Client: What is the target, and where is its site?

Consultant: It is a SWIM-type domain-containing protein, possibly just one domain of it. The site spans strands, neighbouring loops and a little helix. Every structure and outcome here comes from computation, not experiment.

Client: The target sequence is MPLPGWKSVSLPAKMIEEIEWIIENRPELGYKTVGSFVTAAVRRMIEQYGPRLEHFNLNENGVMVLDRELKPPPGRILQVYFRPEGVWCEYCESDRCRHVEFALSLPKVQEILRKKGWKVGVS

The starting design, a 65-residue minibinder, is QEEFSESERRLIRAFEQWVRRDMQNIEEEAAGLSPREREEFLREQARIIRDNTEQFLEWLRRQRQ

The predicted pose of the binder on its target:
């Protein structure tokens, strides 16, 4: 039975045996369970291939964006500001970059701009 | 012990780089203010950085779930 917020996946038995070999023979890597090894590997794949843009610290004045396409890995954190004339990316110094487009795609950002009576969207 | 993973440490480093850039901008803006205005400005900026840091750490913890 899965714990709340958890789901199970099955792996081929041979793959599990290979992971167990690594755990036993490469203790310097610090993996003690198959689960911890798999979790670490999946996180690397998600960092490499998952969403290129993520947001946090959303408030009335702006939102922070993690852009995984920018170097060095895992990406660069940048500030997007909300202003009466529109949304502005400090890093790109632009009101029409992918970070601005991403911020405007967030329903909460559009709600904030509307409540302030500020322009929402394009141009 | 509650150690951050390698990927988490890299995110923390990226956030610290943002703080460093923000503090440079704060320094530049503060240089143009009167002593009274500078004190108020710096106090407000410290609050903003503290709030951003707390929210970043909360976001980071949420990634562990």
């Amino acid at each position: 039975m899965p714990l709340p917020g958890w789901k199970s996946v099955s792996l081929p038995a041979k793959m599990i045996e290979e992971i167990e070999w690594i755990i036993e023979n490469r203790p310097e890597l610090g993996y003690k369970t198959v689960g911890s090894f798999v979790t670490a590997a999946v996180r690397r794949m998600i960092e490499q291939y998952g969403p290129r843009l993520e947001h946090f610290n959303l408030n009335e004045n702006g939102v922070m964006v993690l852009d995984r396409e920018l170097k060095p890995p895992p990406g660069r954190i940048l500030q997007v500001y909300f202003r009466p004339e529109g949304v502005w990316c400090e890093y790109c110094e632009s009101d029409r970059c992918r970070h601005v487009e991403f911020a405007l795609s967030l329903p909460k950002v559009q709600e904030i701009l509307r409540k302030k009576g500020w322009k929402v969207g394009v141009s | 012990q509650e150690e951050f993973s390698e990927s988490e440490r890299r995110l923390i480093r990226a956030f610290e780089q943002w703080v460093r850039r923000d503090m440079q901008n704060i320094e530049e803006e503060a240089a143009g203010l009167s002593p009274r205005e500078r004190e108020e400005f710096l106090r407000e900026q410290a609050r903003i950085i503290r709030d951003n840091t707390e929210q970043f750490l909360e976001w980071l913890r949420r990634q562990r779930q």

The first trial changes Ala14 to Gln in the binder's first helix, where alanine rests against target Ile77. Which ranks higher, variant or start?

Consultant: The variant is predicted to bind far more strongly and becomes the incumbent. Gln14 lies against target Arg76 and Ile77 and hydrogen-bonds to the backbone of Gly75 and Ile77. Its amide probably satisfies backbone groups that a methyl cannot. Binder Trp18 also gains a hydrogen bond to target Tyr81.

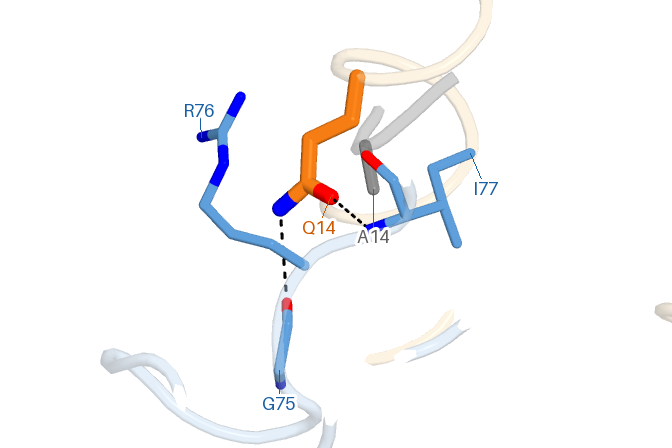
Ala14 to Gln beside target Gly75, Arg76 and Ile77, with the old side chain gray, the new one orange and target residues blue. In every panel, a dashed line is a polar contact in that particular model; the text follows the consensus of the predictions, so the two can differ.

Client: Next come Asn52 to Leu and Phe56 to Asn in the second helix. Asn52 hydrogen-bonds to target Asn57 and Asn59, while binder Phe56 contacts the target's Phe56, Ile77 and Asn57. True or false: this strengthens binding.

Consultant: False; predicted binding is far weaker, and no reliable pose emerges. Putting a greasy group among polar partners and an amide among hydrophobic ones could hurt at either position.

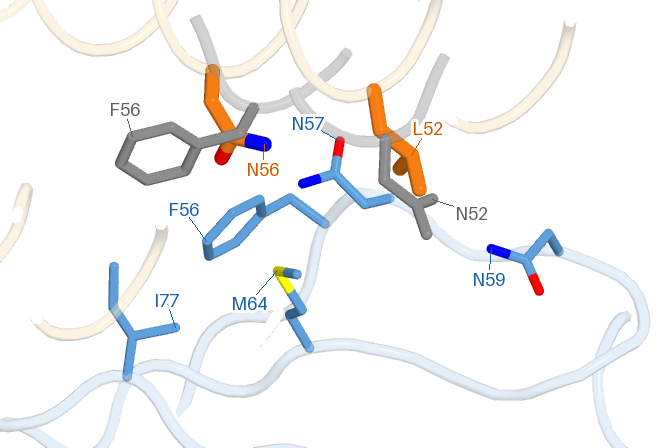
Phe56 to Asn and Asn52 to Leu, with target Phe56, Asn57, Asn59, Met64 and Ile77.

Client: Leu11 to Tyr comes with Trp59 to Phe. Leu11, in the first helix, touches target Pro74; Trp59, in the second, covers target Phe56 and Leu66. Gain or loss?

Consultant: Seemingly neither; the prediction is a wash, so the incumbent stays. Both new rings keep those partners and reach target Ile77, and Tyr11 adds Leu66. This hydrophobic surface apparently accepts different rings, though opposing effects could cancel.

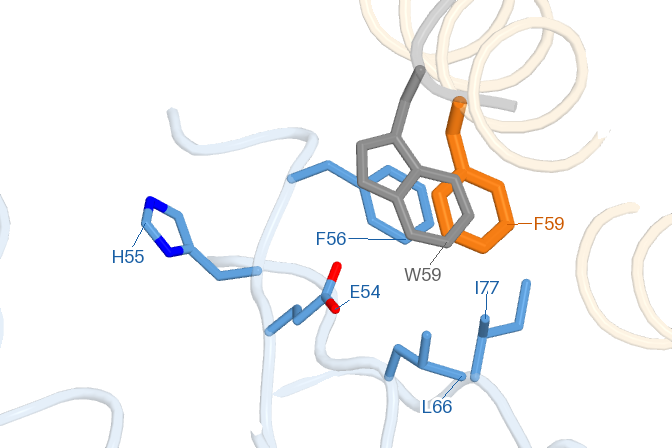
Trp59 to Phe, with target Glu54, His55, Phe56, Leu66 and Ile77.

Client: Take Phe15 to Glu with Gln65 to Arg. Phe15 sits against target Met64 and Ile77; Gln65, at the binder's tail, has no lasting contact. Is this a stronger binder?

Consultant: No, it is predicted to be far weaker, and its placement is uncertain. A carboxylate on a hydrophobic patch is the likelier culprit, although the mutations are not separated.

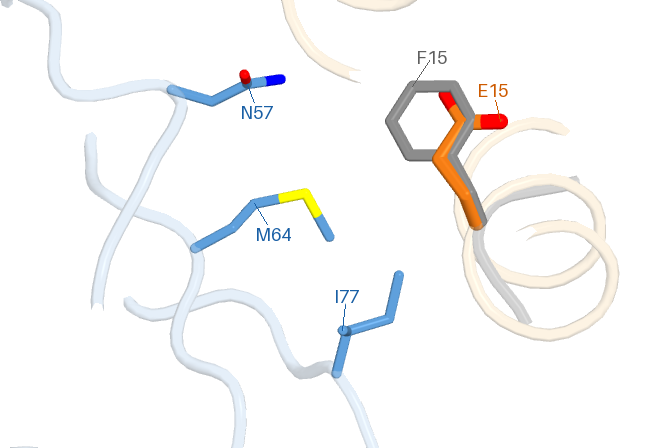
Phe15 to Glu, with the variant laid onto the earlier pose beside target Asn57, Met64 and Ile77.

Client: Now Glu3 to Asn and Gln55 to Asn. Glu3 is in a loop without steady contact, and Gln55, in the second helix, grazes target Asn57. Do they improve, impair or maintain binding?

Consultant: They likely improve it, by the prediction, and both are carried forward. Asn3 still has no partner, but Asn55 hydrogen-bonds to target Asn57. The shorter amide may fit better, though removing the charge at position 3 could contribute.

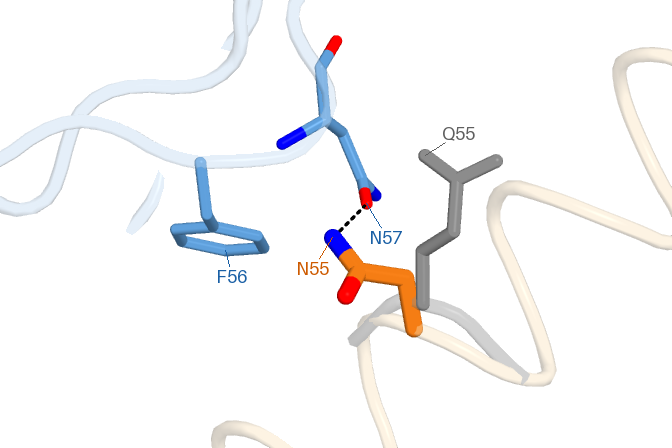
Gln55 to Asn, with target Phe56 and Asn57.

Client: Ile48, also in the second helix, brushes target Asn59 and Asn61. Is Ile48 to Asn tolerated alongside Asn55 to Pro, which replaces that partner of Asn57?

Consultant: No, much predicted affinity is lost, and the complex cannot be placed confidently. Proline lacks the amide and tends to break helices, while Asn48 gives up hydrophobic bulk. Either could matter.

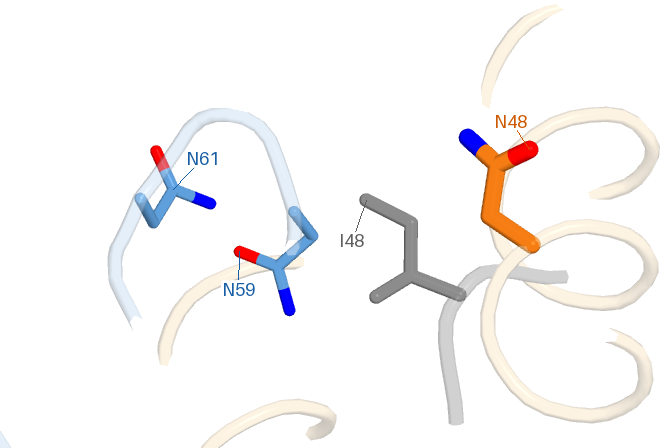
Ile48 to Asn, with target Asn59 and Asn61.

Client: Gln14 to Leu comes with Ile48 to Leu. Gln14 bonds to the backbone of target Ile77, and Ile48 still skims Asn59 and Asn61. How does this rank against the incumbent?

Consultant: The incumbent is predicted to bind far more strongly. The pose shifts: Leu14 settles against target Pro74, Gly75 and Ile77, Leu48 has no stable contact, and binder Trp18 loses its bond to Tyr81. Packing probably cannot replace glutamine's backbone bond, though Leu48 may share the blame.

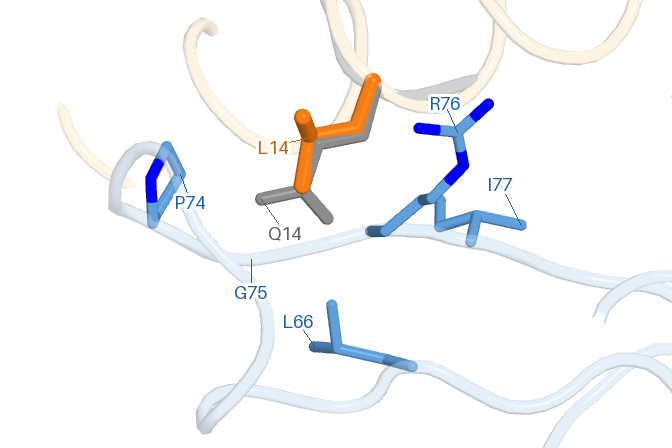
Gln14 to Leu, with the old binder laid onto the new pose beside target Leu66, Pro74, Gly75, Arg76 and Ile77.

Client: Asp22, in the first helix, hydrogen-bonds to target Tyr81. True or false: Asp22 to Lys strengthens binding.

Consultant: False; modelled binding gets weaker. Lys22 finds no steady partner, and binder Trp18 also loses its bond to Tyr81. That suggests the tyrosine hydroxyl wants an acceptor here, which lysine's charged amine cannot be.

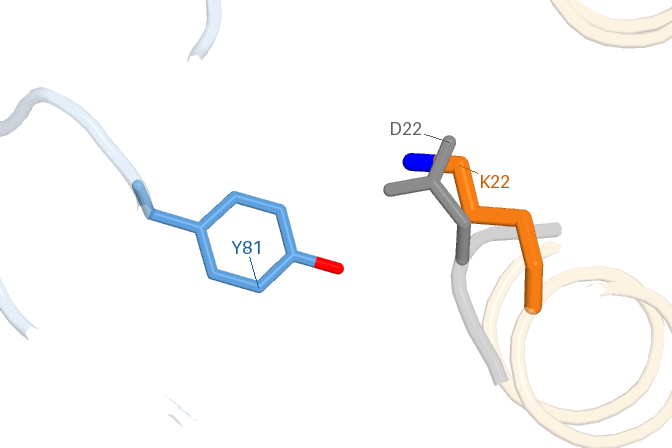
Asp22 to Lys, with target Tyr81.

Client: Consider Glu44 to Arg and Asn52 to Glu, both in the second helix. Glu44 has no regular partner; Asn52 bonds to target Asn57 and Asn59. Gain or loss?

Consultant: A predicted gain, and both join the incumbent. Arg44 forms a salt bridge with target Glu60, while Glu52 preserves the asparagine's contacts. Complementing that acidic loop residue is a plausible reason, but neither mutation is tested alone.

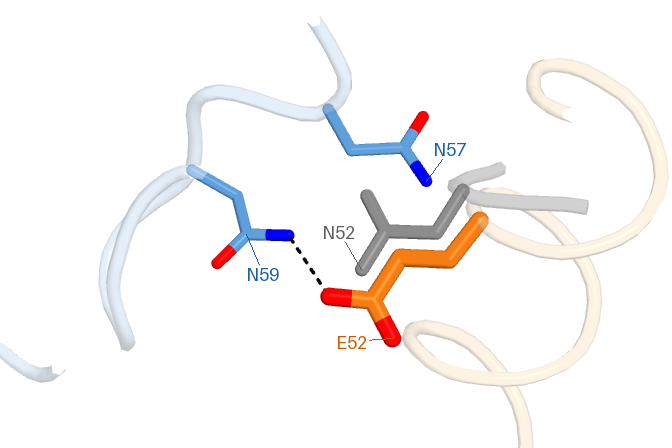
Asn52 to Glu, with target Asn57 and Asn59.

Client: Ile48 now leans on target Glu60. Is the Ile48 to Val variant a stronger binder?

Consultant: No, it is computed to be weaker. Val48 loses Glu60 and only grazes target Asn61. One carbon shorter, it probably fills the space beside this loop less well. Isoleucine's shape may matter too, since the Leu48 variant also loses touch.

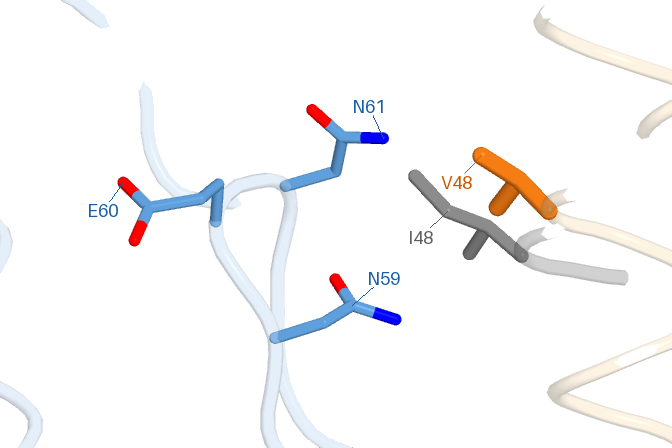
Ile48 to Val, with target Asn59, Glu60 and Asn61.

Client: What about Phe15 to Trp with Asp22 to Ser? Phe15 covers target Met64 and Ile77, and Asp22 bonds to Tyr81. Is binding improved, impaired or maintained?

Consultant: Likely impaired, and heavily, in the prediction. Trp15 keeps those partners and adds target Phe56, but Ser22 makes no steady contact. Binder Trp18 loses Tyr81, and Arg44 loses Glu60. Serine may be too short, and the larger ring may nudge the helices.

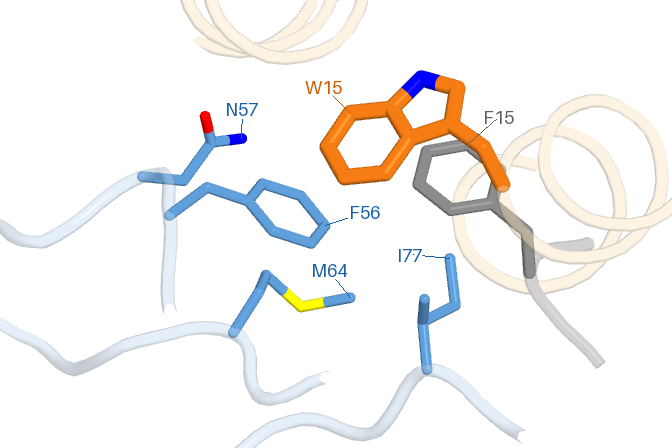
Phe15 to Trp, with target Phe56, Asn57, Met64 and Ile77.

Client: Asp22 to Glu lengthens the partner of Tyr81, and Arg62 to Gln replaces a residue just touching target Arg43. Is the pair tolerated without loss of affinity?

Consultant: No, predicted affinity drops. Glu22 keeps the hydrogen bond and also rests against Tyr81, while Gln62 has no lasting contact. Binder Phe56 slips off target Ile77, but the contacts do not clearly explain the loss.

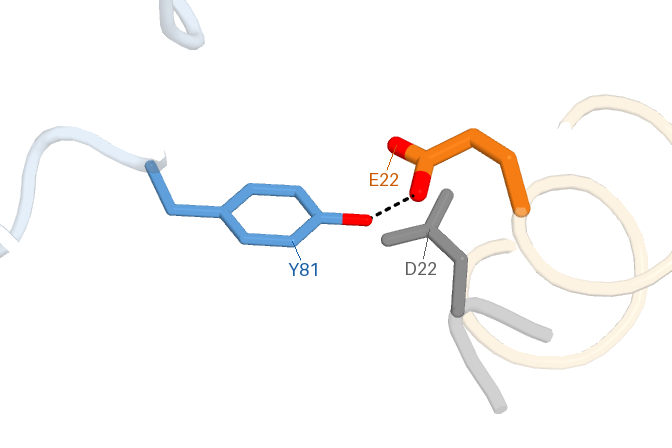
Asp22 to Glu, with target Tyr81.

Client: Gln14 to Ala is paired with Trp59 to Leu. Gln14 engages target Arg76 and Ile77, and Trp59 covers target Phe56 and Leu66. Which binds more strongly, variant or incumbent?

Consultant: The incumbent, by a wide predicted margin; the variant has no dependable pose. Alanine undoes the earlier gain, but the starting design docks with Ala14, so losing the ring at 59 probably contributes too.

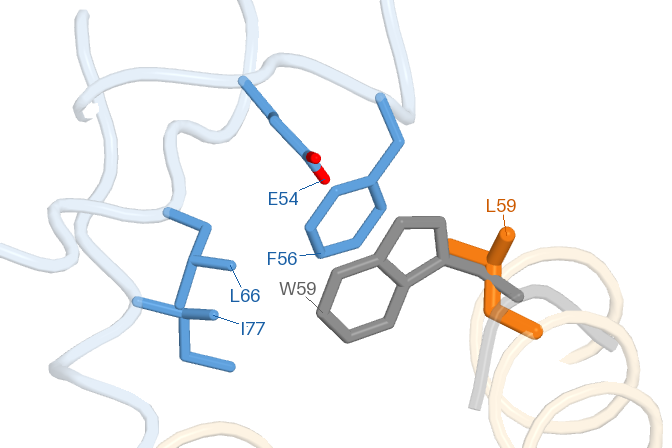
Trp59 to Leu, with the variant laid onto the earlier pose beside target Glu54, Phe56, Leu66 and Ile77.

Client: Asp22 to Glu returns with Ile48 to Thr, changing the residues that meet target Tyr81 and Glu60. True or false: this strengthens binding.

Consultant: False; it is predicted to be far weaker. Glu22 still bonds to Tyr81, but Thr48 only skims target Asn61. Binder Arg44 loses its bridge to Glu60, and Gln45 its bond to Asn61. The drop exceeds that of the other Glu22 variant, suggesting that small, polar threonine supports this loop poorly.

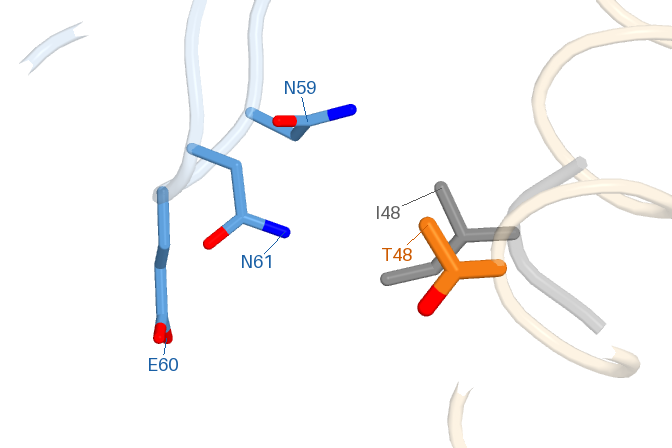
Ile48 to Thr, with target Asn59, Glu60 and Asn61.

Client: Next are Ser7 to Ile and Arg21 to His in the first helix. Ser7 touches target Pro74; Arg21 forms a salt bridge with Glu90, though near the like-charged Arg76. Gain or loss?

Consultant: A large predicted loss, with no trustworthy pose. Isoleucine might crowd the proline-rich loop, and the shorter, mostly neutral histidine is a poor salt-bridge partner. Their shares are unknown.

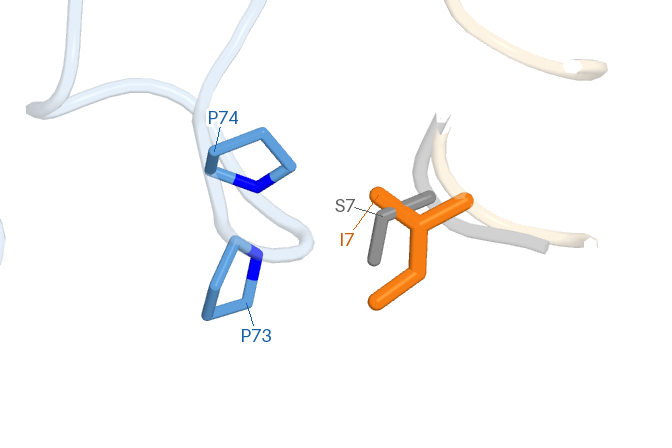
Ser7 to Ile, with the variant laid onto the earlier pose beside target Pro73 and Pro74.

Client: Take Trp18 to Ile with Arg21 to Gln. Trp18 lies against target Met64 and Gln79 and bonds to Tyr81, while Arg21 pairs with Glu90. Is this a stronger binder?

Consultant: No, it is expected to be weaker. Ile18 contacts target Met64, Ile77, Leu78 and Gln79 but cannot hydrogen-bond through its side chain, and Gln21 merely brushes Tyr81 and Glu90. Extra packing and relief from Arg76's charge apparently do not repay the lost polar links.

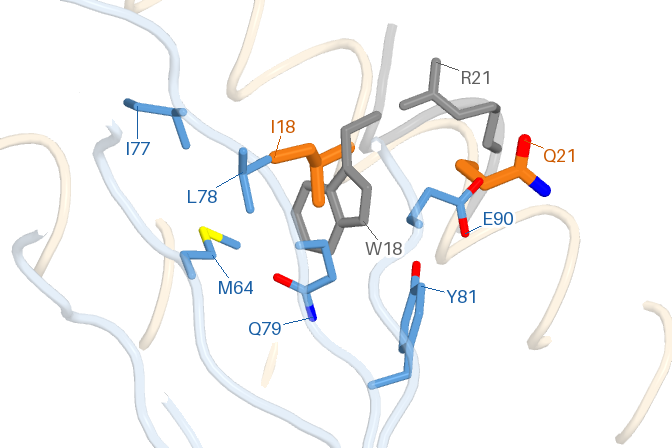
Trp18 to Ile and Arg21 to Gln, with target Met64, Ile77, Leu78, Gln79, Tyr81 and Glu90.

Client: Which design is best overall?

Consultant: The one carrying Glu3 to Asn, Ala14 to Gln, Glu44 to Arg, Asn52 to Glu and Gln55 to Asn. It is predicted to bind far better than the start, with a confidently modelled interface.

Its sequence is QENFSESERRLIRQFEQWVRRDMQNIEEEAAGLSPREREEFLRRQARIIRDETENFLEWLRRQRQ

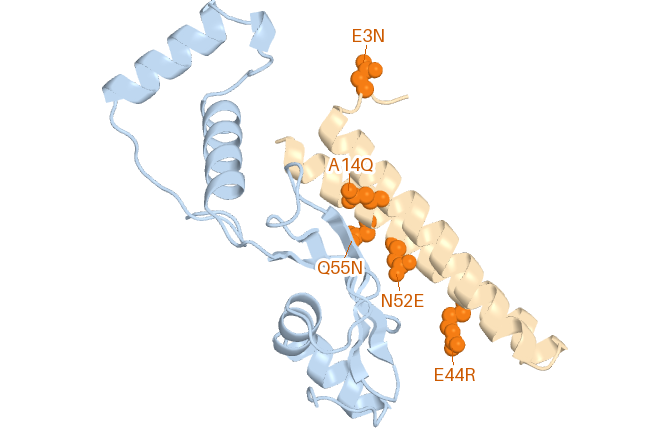
The final complex, with the target pale blue, the binder pale orange and side chains differing from the start as orange spheres.

Client: What does this target want from a binder?

Consultant: The predictions favor an aromatic centre with well-matched polar edges. Binder Phe15, Phe56 and a ring at 59 cover target Phe56, Met64, Leu66 and Ile77, while Ser7, Arg10 and Leu11 meet the proline-rich loop.

The clearest single gain is Gln14, whose amide reaches the backbone of target Ile77. Further along, the predictions favor binder Trp18 and Asp22 bonding to Tyr81, and Arg21 pairing with Glu90. On the second helix, they favor Arg44 and Ile48 against target Glu60, with polar residues at 45, 52 and 55 facing Asn61, Asn59 and Asn57.

They argue against lysine at 22 and smaller side chains at 48. Less certainly, since these mutations come in pairs, they disfavor charged or polar groups in the hydrophobic centre, proline within the helix, and trading hydrogen bonds for packing alone.